Designing an antibody Fv against a YdhG-like domain-containing protein from Flavobacteriia

Target sequence (residues named without a prefix): MVNKTQPNNEPVVTYLNTIEPQQKRQDCLRLLEIMEDVMGEKARMWGDMIGVGTYHYKYETGREGDFFIIGFAPRSKNISIYATAYNEQLDKKKADLGKVKLGKSCIYINKLSDISEDKLRVVLKESIIINKERYP

Starting Fv (heavy chain H: and light chain L:, each numbered sequentially): VH: QVQLVQSGAELKKPGASVKLSCKASGYTSPNLSISWVKQATGQGLEWIGEINPPLGDTYYNEKFKGRATLTADKSTSTAYMELRSLRSEDSAVYFCARTDELTDSSIWGTGTTVTVSS VL: DIQMTQSPSSLSASVGDRVTITCKASDHTNYPVAWYQQKPGQAPRLLISGDGELETGVPSRFSGSGTGKDYTLTISSLQPEDFATYYCQQLYRYSWTFGGGTKVEIK

In silico complex, binder last:
């Protein structure tokens, strides 16, 4: 039985080139570059989200599936950045990125220039490490 | 579609304990967080705590630490909230709510009424 | 501890009115604010998620805004089905904080 959340065949760059306004589109293309560089892999579309890397989960209920390790999605009012691993140390680093709002597992930004790209790379790398330790 | 099914109404005496259940179904992401919220009649909403049933992480409102215990049955993905040493002011509707970790959207159960009377 | 002071506690309005409800956070934080509607005997219904988006099926007459410690829910043209109690919520990974609520009543 196939997992509900899977990558699809829509090209990421084709989708991102539809994003308005130009500033948001440029920010998303830059985020794509950063995340592919950090992960060492090409991104794929996951529904309306852009994800890089893949891990497999299986719970005692028998529920299992694949999901992306890091990613982002353009939203109407912001950009959601998915560094989905969390702990207290990582949460402090997320808060130190710049002008952000922090959800449960996401980081919300209005524009990429509101945060430090160098600090974002650190947060993404640590999220990948935690994820790989949790899902070997 | 995500759905939350909560256990039925409870009538308890002061000093007793109650254990409420919340079963989530319909999953779109790997991790699920279940929060518990109290609403006494005619009152506002008060967060009790949260559990991640697949991973077991828990967080508590300080006001409920020591009296509330959140647990989960990982084989059924059922979350539980146990409240001990019940008092009349614990009479309330208790909701569970699931938050999607990718959107911060939430879906709420219909609530379980707990009545504490002598 | 973050506290959310919601005002007014109640208001009376007519169909078609513009309604504004405010929440003030006790401290400046990086955590988003969500808005809920609750009708008697029902669970709270999410209107505006912490990421600032309208939930699916929520009419566009609802909008949220905020800067610093001050957050606002606006109903641009009140409809009969909008008479309810509204709550703000600050979302923090390790705790949730709700405002005290605003009851919107028909005039």
């Amino acid at each position: 039985m196939v997992n509900k959340t899977q990558p699809n065949n829509e090209p990421v760059v084709t989708y991102l080139n539809t994003i308005e306004p130009q500033q948001k589109r440029q920010d998303c293309l830059r985020l794509l570059e950063i995340m592919e560089d950090v992960m060492g892999e090409k991104a794929r579309m996951w529904g309306d989200m852009i994800g890089v890397g893949t891990y497999h989960y299986k719970y005692e209920t028998g529920r299992e599936g694949d999901f992306f390790i890091i990613g982002f999605a353009p939203r109407s009012k912001n950009i959601s950045i998915y560094a989905t691993a969390y702990n207290e140390q990582l949460d402090k680093k997320k808060a130190d990125l710049g002008k952000v709002k922090l959800g449960k597992s996401c980081i919300y930004i209005n524009k990429l220039s509101d945060i430090s790209e160098d600090k974002l790379r650190v947060v993404l790398k640590e999220s990948i490490i935690i994820n790989k330790e949790r899902y070997p | 579609q995500v759905q939350l099914v909560q256990s039925g109404a409870e009538l308890k005496k002061p000093g007793a304990s109650v254990k409420l259940s919340c079963k989530a179904s319909g999953y779109t992401s790997p991790n699920l967080s279940i929060s518990w919220v109290k609403q006494a009649t005619g009152q506002g909403l008060e967060w009790i705590g949260e559990i991640n049933p697949p991973l077991g992480d828990t967080y508590y409102n300080e006001k409920f630490k020591g009296r509330a215990t959140l647990t989960a049955d990982k084989s059924t993905s059922t979350a539980y909230m146990e409240l001990r040493s019940l008092r009349s002011e614990d009479s309330a509707v208790y909701f569970c709510a699931r938050t999607d970790e990718l959107t911060d959207s939430s879906i709420w159960g219909t609530g379980t009424t707990v009545t504490v009377s002598s | 501890d973050i506290q959310m002071t919601q005002s007014p506690s109640s208001l009376s309005a007519s169909v078609g009115d513009r309604v504004t409800i405010t929440c003030k956070a006790s401290d400046h934080t990086n955590y988003p604010v969500a808005w809920y509607q609750q009708k008697p005997g029902q669970a709270p219904r999410l209107l505006i998620s912490g990421d600032g988006e309208l939930e699916t099926g929520v009419p566009s007459r609802f909008s949220g805004s905020g800067t610093g410690k001050d957050y606002t829910l606006t109903i641009s043209s009140l409809q009969p089905e909008d008479f309810a109690t509204y709550y703000c919520q600050q979302l923090y990974r390790y705790s949730w904080t709700f405002g005290g609520g605003t009851k919107v009543e028909i005039k």

All structures and binding effects described here are computed predictions, and none has been measured.

Step 1. Problem: Do H:N31Y in CDR-H1 and L:D51N in CDR-L2, made together, help or harm binding? Solution: They are predicted to help, and both enter the working design. H:N31 has no lasting contact, whereas the tyrosine hydrogen-bonds to target Y55 and T84 and rests against F67 and T84. L:N51 keeps the aspartate's contacts with N78 and Y108. The new contacts center on the tyrosine, but this step cannot separate the two mutations.

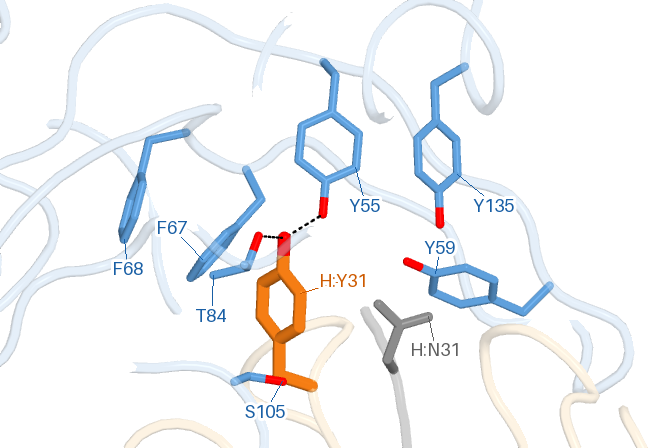
H:N31Y, with the old side chain in gray, the new one in orange, and target residues including Y55, F67 and T84 in blue. Here and below, any dashes link polar atoms that lie close in one sampled model; a bond that most other predictions lack is treated as absent in the text.

Step 2. Problem: How would you describe the impact of H:L55K, in CDR-H2, on binding? Solution: Negligible, according to the prediction, so H:L55 stays. The leucine lies against target R134 and Y135, which the lysine only grazes. That packing appears to contribute little.

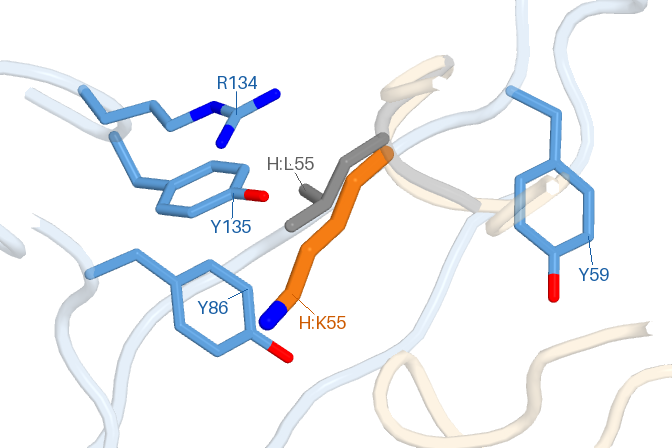
H:L55K with target Y86, R134 and Y135.

Step 3. Problem: Predict how H:L102W in CDR-H3 and L:Y94K in CDR-L3 together affect complex formation. Solution: It is predicted to be strongly disfavored, and neither is kept. The tryptophan retains the leucine's contacts with target M49, F67 and Y82 and adds F68 and T84. The lysine meets Y86 but lacks the tyrosine's hydrogen bond to D91. H:E101 also loses its backbone bond to S105. The bulky ring may displace CDR-H3, though either mutation could be responsible.

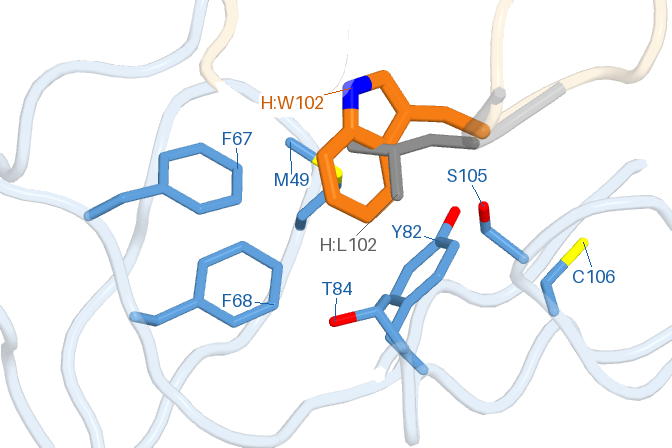
H:L102W among target M49, F67, F68, Y82 and T84.

Step 4. Problem: Which binds more tightly, the CDR-H1 variant H:P30V or the working design? Solution: The working design is expected to, so it stands. Proline touches both target Y57 and F67, while valine reaches only Y57. The rigid proline ring probably fits these aromatic side chains better and may also steady the loop.

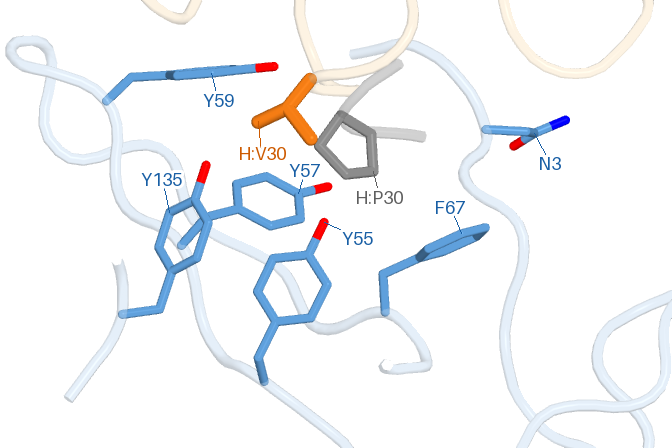
H:P30V beside target Y55, Y57 and F67.

Step 5. Problem: Does H:L102N, in CDR-H3, help or harm binding? Solution: It harms predicted binding and is dropped. Asparagine still meets target M49 and Y82, and its backbone gains a hydrogen bond to Y82, but the F67 contact disappears. H:Y31 also loses its hydrogen bonds and its hold on F67. Despite new bonds elsewhere, a small polar group seems a poor match for this hydrophobic patch.

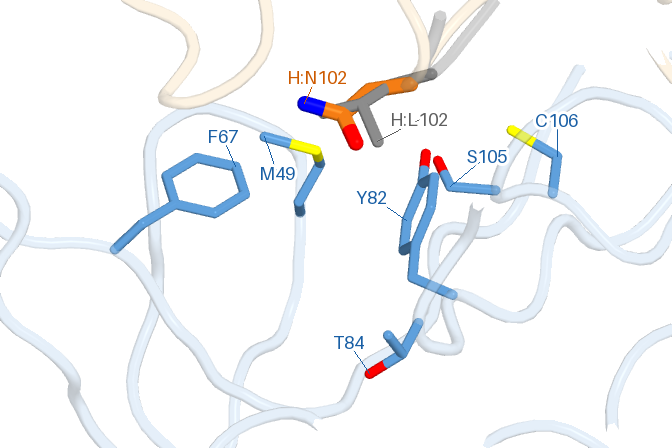
H:L102N with target M49, F67 and Y82.

Step 6. Problem: What impact does H:Y27N, in CDR-H1, have on binding? Solution: The computed impact is negligible, and the working design is unchanged. The tyrosine only brushes target R63. Asparagine makes no persistent contact, while neighboring H:T28 settles against R63. There is apparently little to lose here.

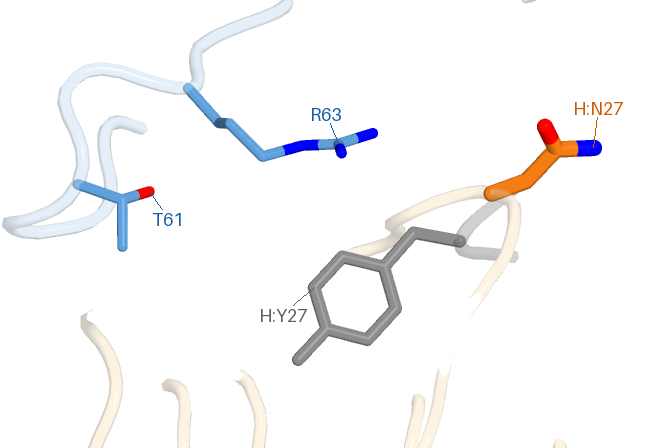
H:Y27N near target T61 and R63.

Step 7. Problem: Predict the effect of H:E101L, in CDR-H3, on complex formation. Solution: It is predicted to be disfavored, so H:E101 remains. Leucine preserves the contact with target K104 and the backbone pairing with S105, but cannot make glutamate's side-chain hydrogen bond to S105. L:R93 also lets go of K104. The missing S105 bond, and perhaps the loss of negative charge beside a lysine, could explain the cost.

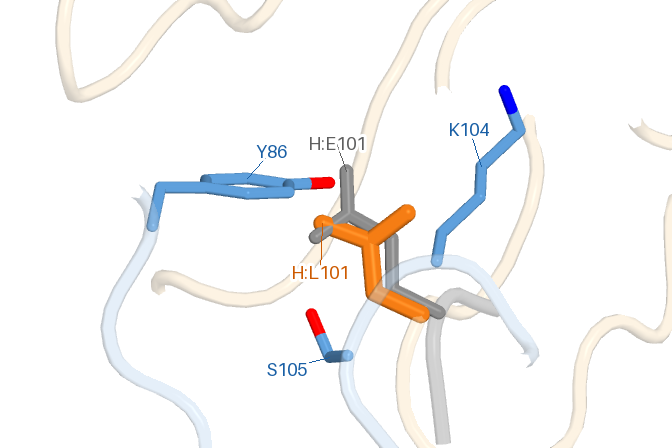
H:E101L with target Y86, K104 and S105.

Step 8. Problem: Compare the working design with a variant carrying H:D104N in CDR-H3 and L:Y31F in CDR-L1: which binds more tightly? Solution: The working design, by a wide predicted margin, so both mutations are discarded. Asparagine keeps aspartate's hydrogen bond to target Y108 but loses the bond to the K104 backbone and the close fit against G103 and Y108. Backbone bonds from H:E101 and H:T103 vanish too. L:F31 touches target L102 as the tyrosine does. The losses cluster in CDR-H3, although neither mutation is tested alone.

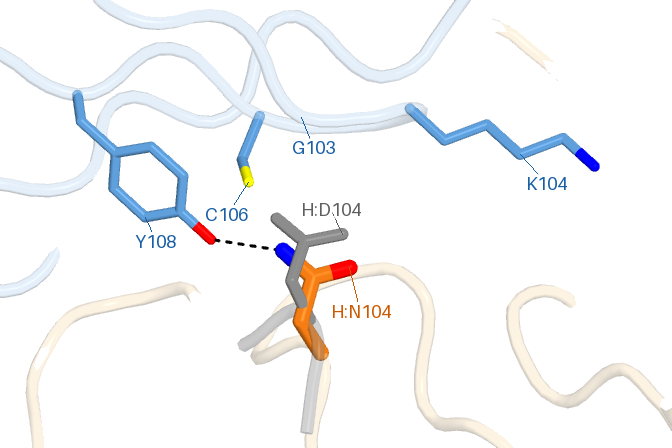
H:D104N beside target G103, K104 and Y108.

Step 9. Problem: Does L:P32V, in CDR-L1, help or harm binding? Solution: It is predicted to help and joins the working design. Proline contacts target L102 and G103. Valine nestles against K101, L102 and Y108 and forms a backbone-to-backbone hydrogen bond with L102. Unlike proline, valine has a backbone NH to donate, which plausibly permits this bond while its branched side chain supplies packing.

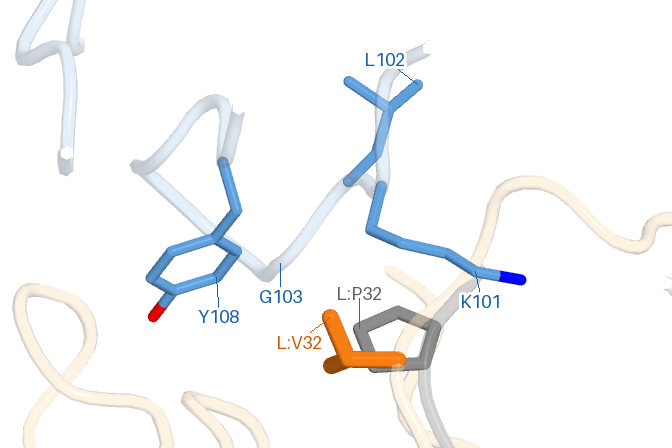
L:P32V with target K101, L102, G103 and Y108.

Step 10. Problem: How would you describe the impact of H:E101Y, in CDR-H3, on binding? Solution: Negative, as modelled, and the mutation is set aside. Tyrosine stays against target K104 but loses both the side-chain and backbone bonds to S105. As with leucine, contact with K104 seems unable to replace what the carboxylate provides.

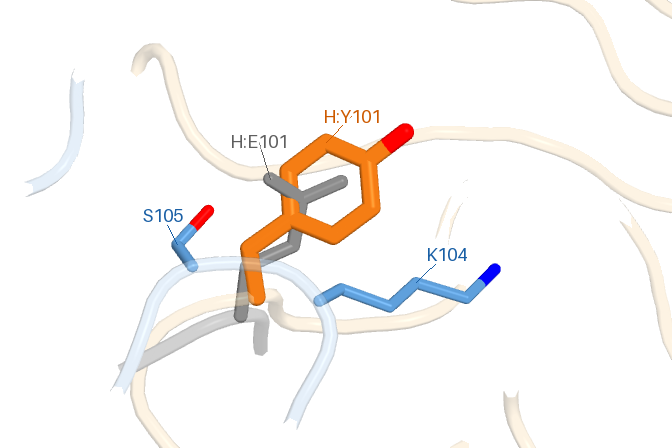
H:E101Y next to target K104 and S105.

Step 11. Problem: Predict what H:Y31F, in CDR-H1, does to complex formation. Solution: It is predicted to be disfavored, so H:Y31 stays. Removing the hydroxyl eliminates the hydrogen bonds to target Y55 and T84. The ring also leaves F67 and T84 and merely skims Y59. This suggests that the hydroxyl anchors the ring, and supports a role for the tyrosine in step 1.

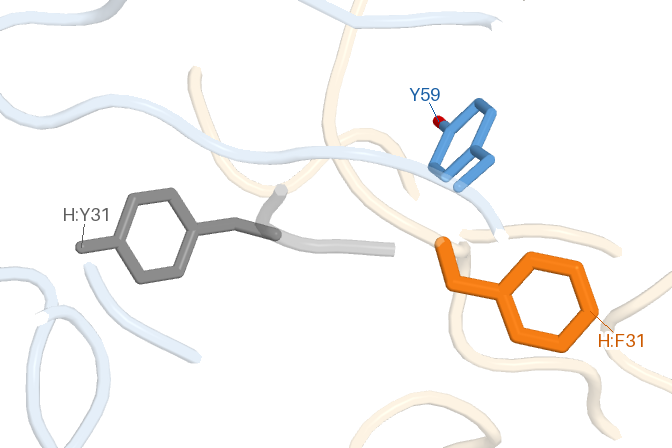
H:Y31F near target Y59, with the old binder superimposed on the new pose.

Step 12. Problem: Which binds more tightly, the CDR-L3 variant L:L91F or the working design? Solution: Neither; they look equivalent in the prediction, and L:L91 is retained. Leucine lightly touches target L102 and K104, while phenylalanine sits more firmly against K104. Elsewhere, H:Y27 loses its backbone bond to R63 and H:L55 parts from Y86, which may offset any gain.

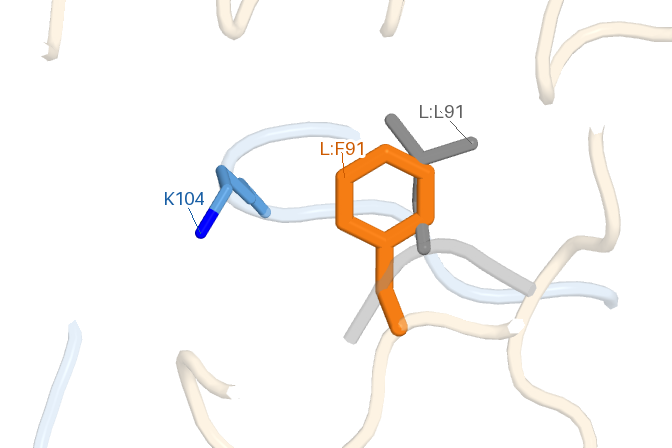
L:L91F beside target K104.

Step 13. Problem: Do H:P30R in CDR-H1 and L:V32G in CDR-L1 together help or harm binding? Solution: They are predicted to harm it greatly, and neither is adopted. Arginine keeps proline's contacts with target Y57 and F67 and adds hydrogen bonds to Y55 and Y59, but H:Y31 loses its Y55 bond and F67 contact. Glycine keeps the backbone bond to target L102 but none of valine's packing. Competition with H:Y31 and removal of the valine side chain are both plausible causes, and their shares are unknown.

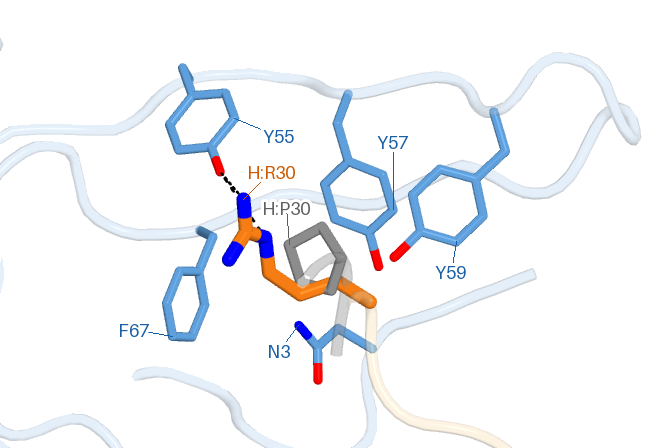
H:P30R among target Y55, Y57, Y59 and F67.

Step 14. Problem: What impact does H:P54L, in CDR-H2, have on binding? Solution: The predicted impact is positive, and the mutation enters the working design. Proline touches only target Y59, whereas leucine spans Y57, Y59 and Y135. H:P53 also comes against Y59, and H:Y27 exchanges R63 for N3 and T61. The longer hydrophobic side chain probably fills the space among the tyrosine rings more fully.

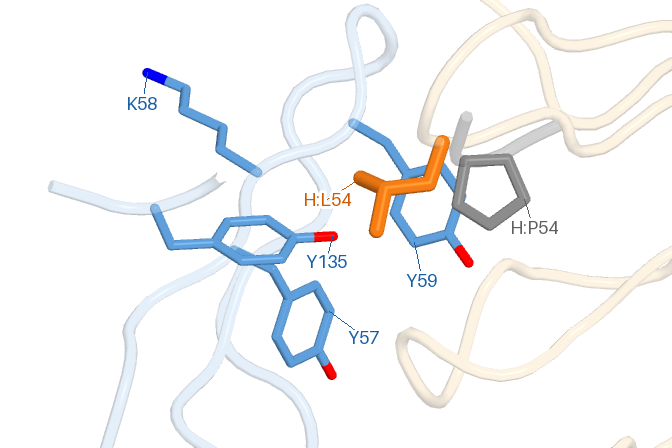
H:P54L with target Y57, Y59 and Y135.

The best design overall carries H:N31Y, H:P54L, L:P32V and L:D51N. It is predicted to bind far better than the starting Fv, and its interface is modelled with confidence.

Final sequence: VH: QVQLVQSGAELKKPGASVKLSCKASGYTSPYLSISWVKQATGQGLEWIGEINPLLGDTYYNEKFKGRATLTADKSTSTAYMELRSLRSEDSAVYFCARTDELTDSSIWGTGTTVTVSS VL: DIQMTQSPSSLSASVGDRVTITCKASDHTNYVVAWYQQKPGQAPRLLISGNGELETGVPSRFSGSGTGKDYTLTISSLQPEDFATYYCQQLYRYSWTFGGGTKVEIK

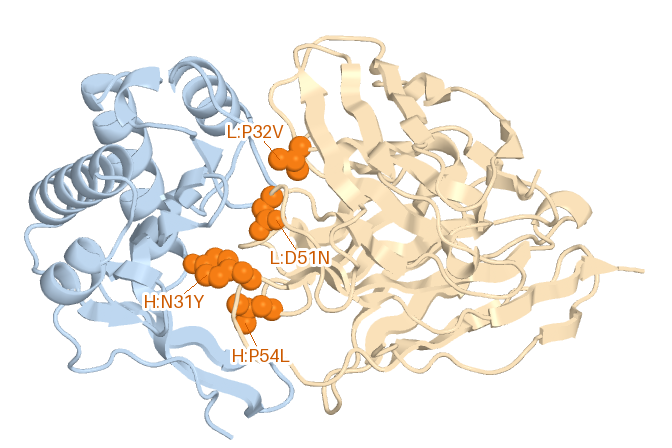
The whole final complex, with the target in pale blue, the binder in pale orange, and side chains that differ from the start as orange spheres.

On the target's aromatic surface, the predictions favor hydrophobic packing combined with a well-placed hydroxyl. That means tyrosine at H:31 bonding to Y55 and T84, proline at H:30 against Y57 and F67, leucine at H:54 among Y57, Y59 and Y135, and leucine at H:102 against F67 and Y82.

Along target K101 to Y108, they favor hydrogen bonds backed by a close fit. Valine at L:32 offers both backbone pairing and side-chain packing, and glutamate at H:101 bonds to S105 beside K104. Aspartate at H:104 also looks worth keeping, though that evidence comes from a paired change. H:27, H:55 and L:91 tolerate the substitutions tried without benefiting from them.

The predictions argue against removing the H:Y31 hydroxyl, replacing H:P30 with valine, putting a small polar residue at H:102, or exchanging H:E101 for a hydrophobic or aromatic side chain. Less certainly, because each comes with a second mutation, they discourage tryptophan at H:102, arginine at H:30, glycine at L:32 and lysine at L:94. Added contacts appear most useful when the hydrogen bonds of H:Y31 and CDR-H3 survive.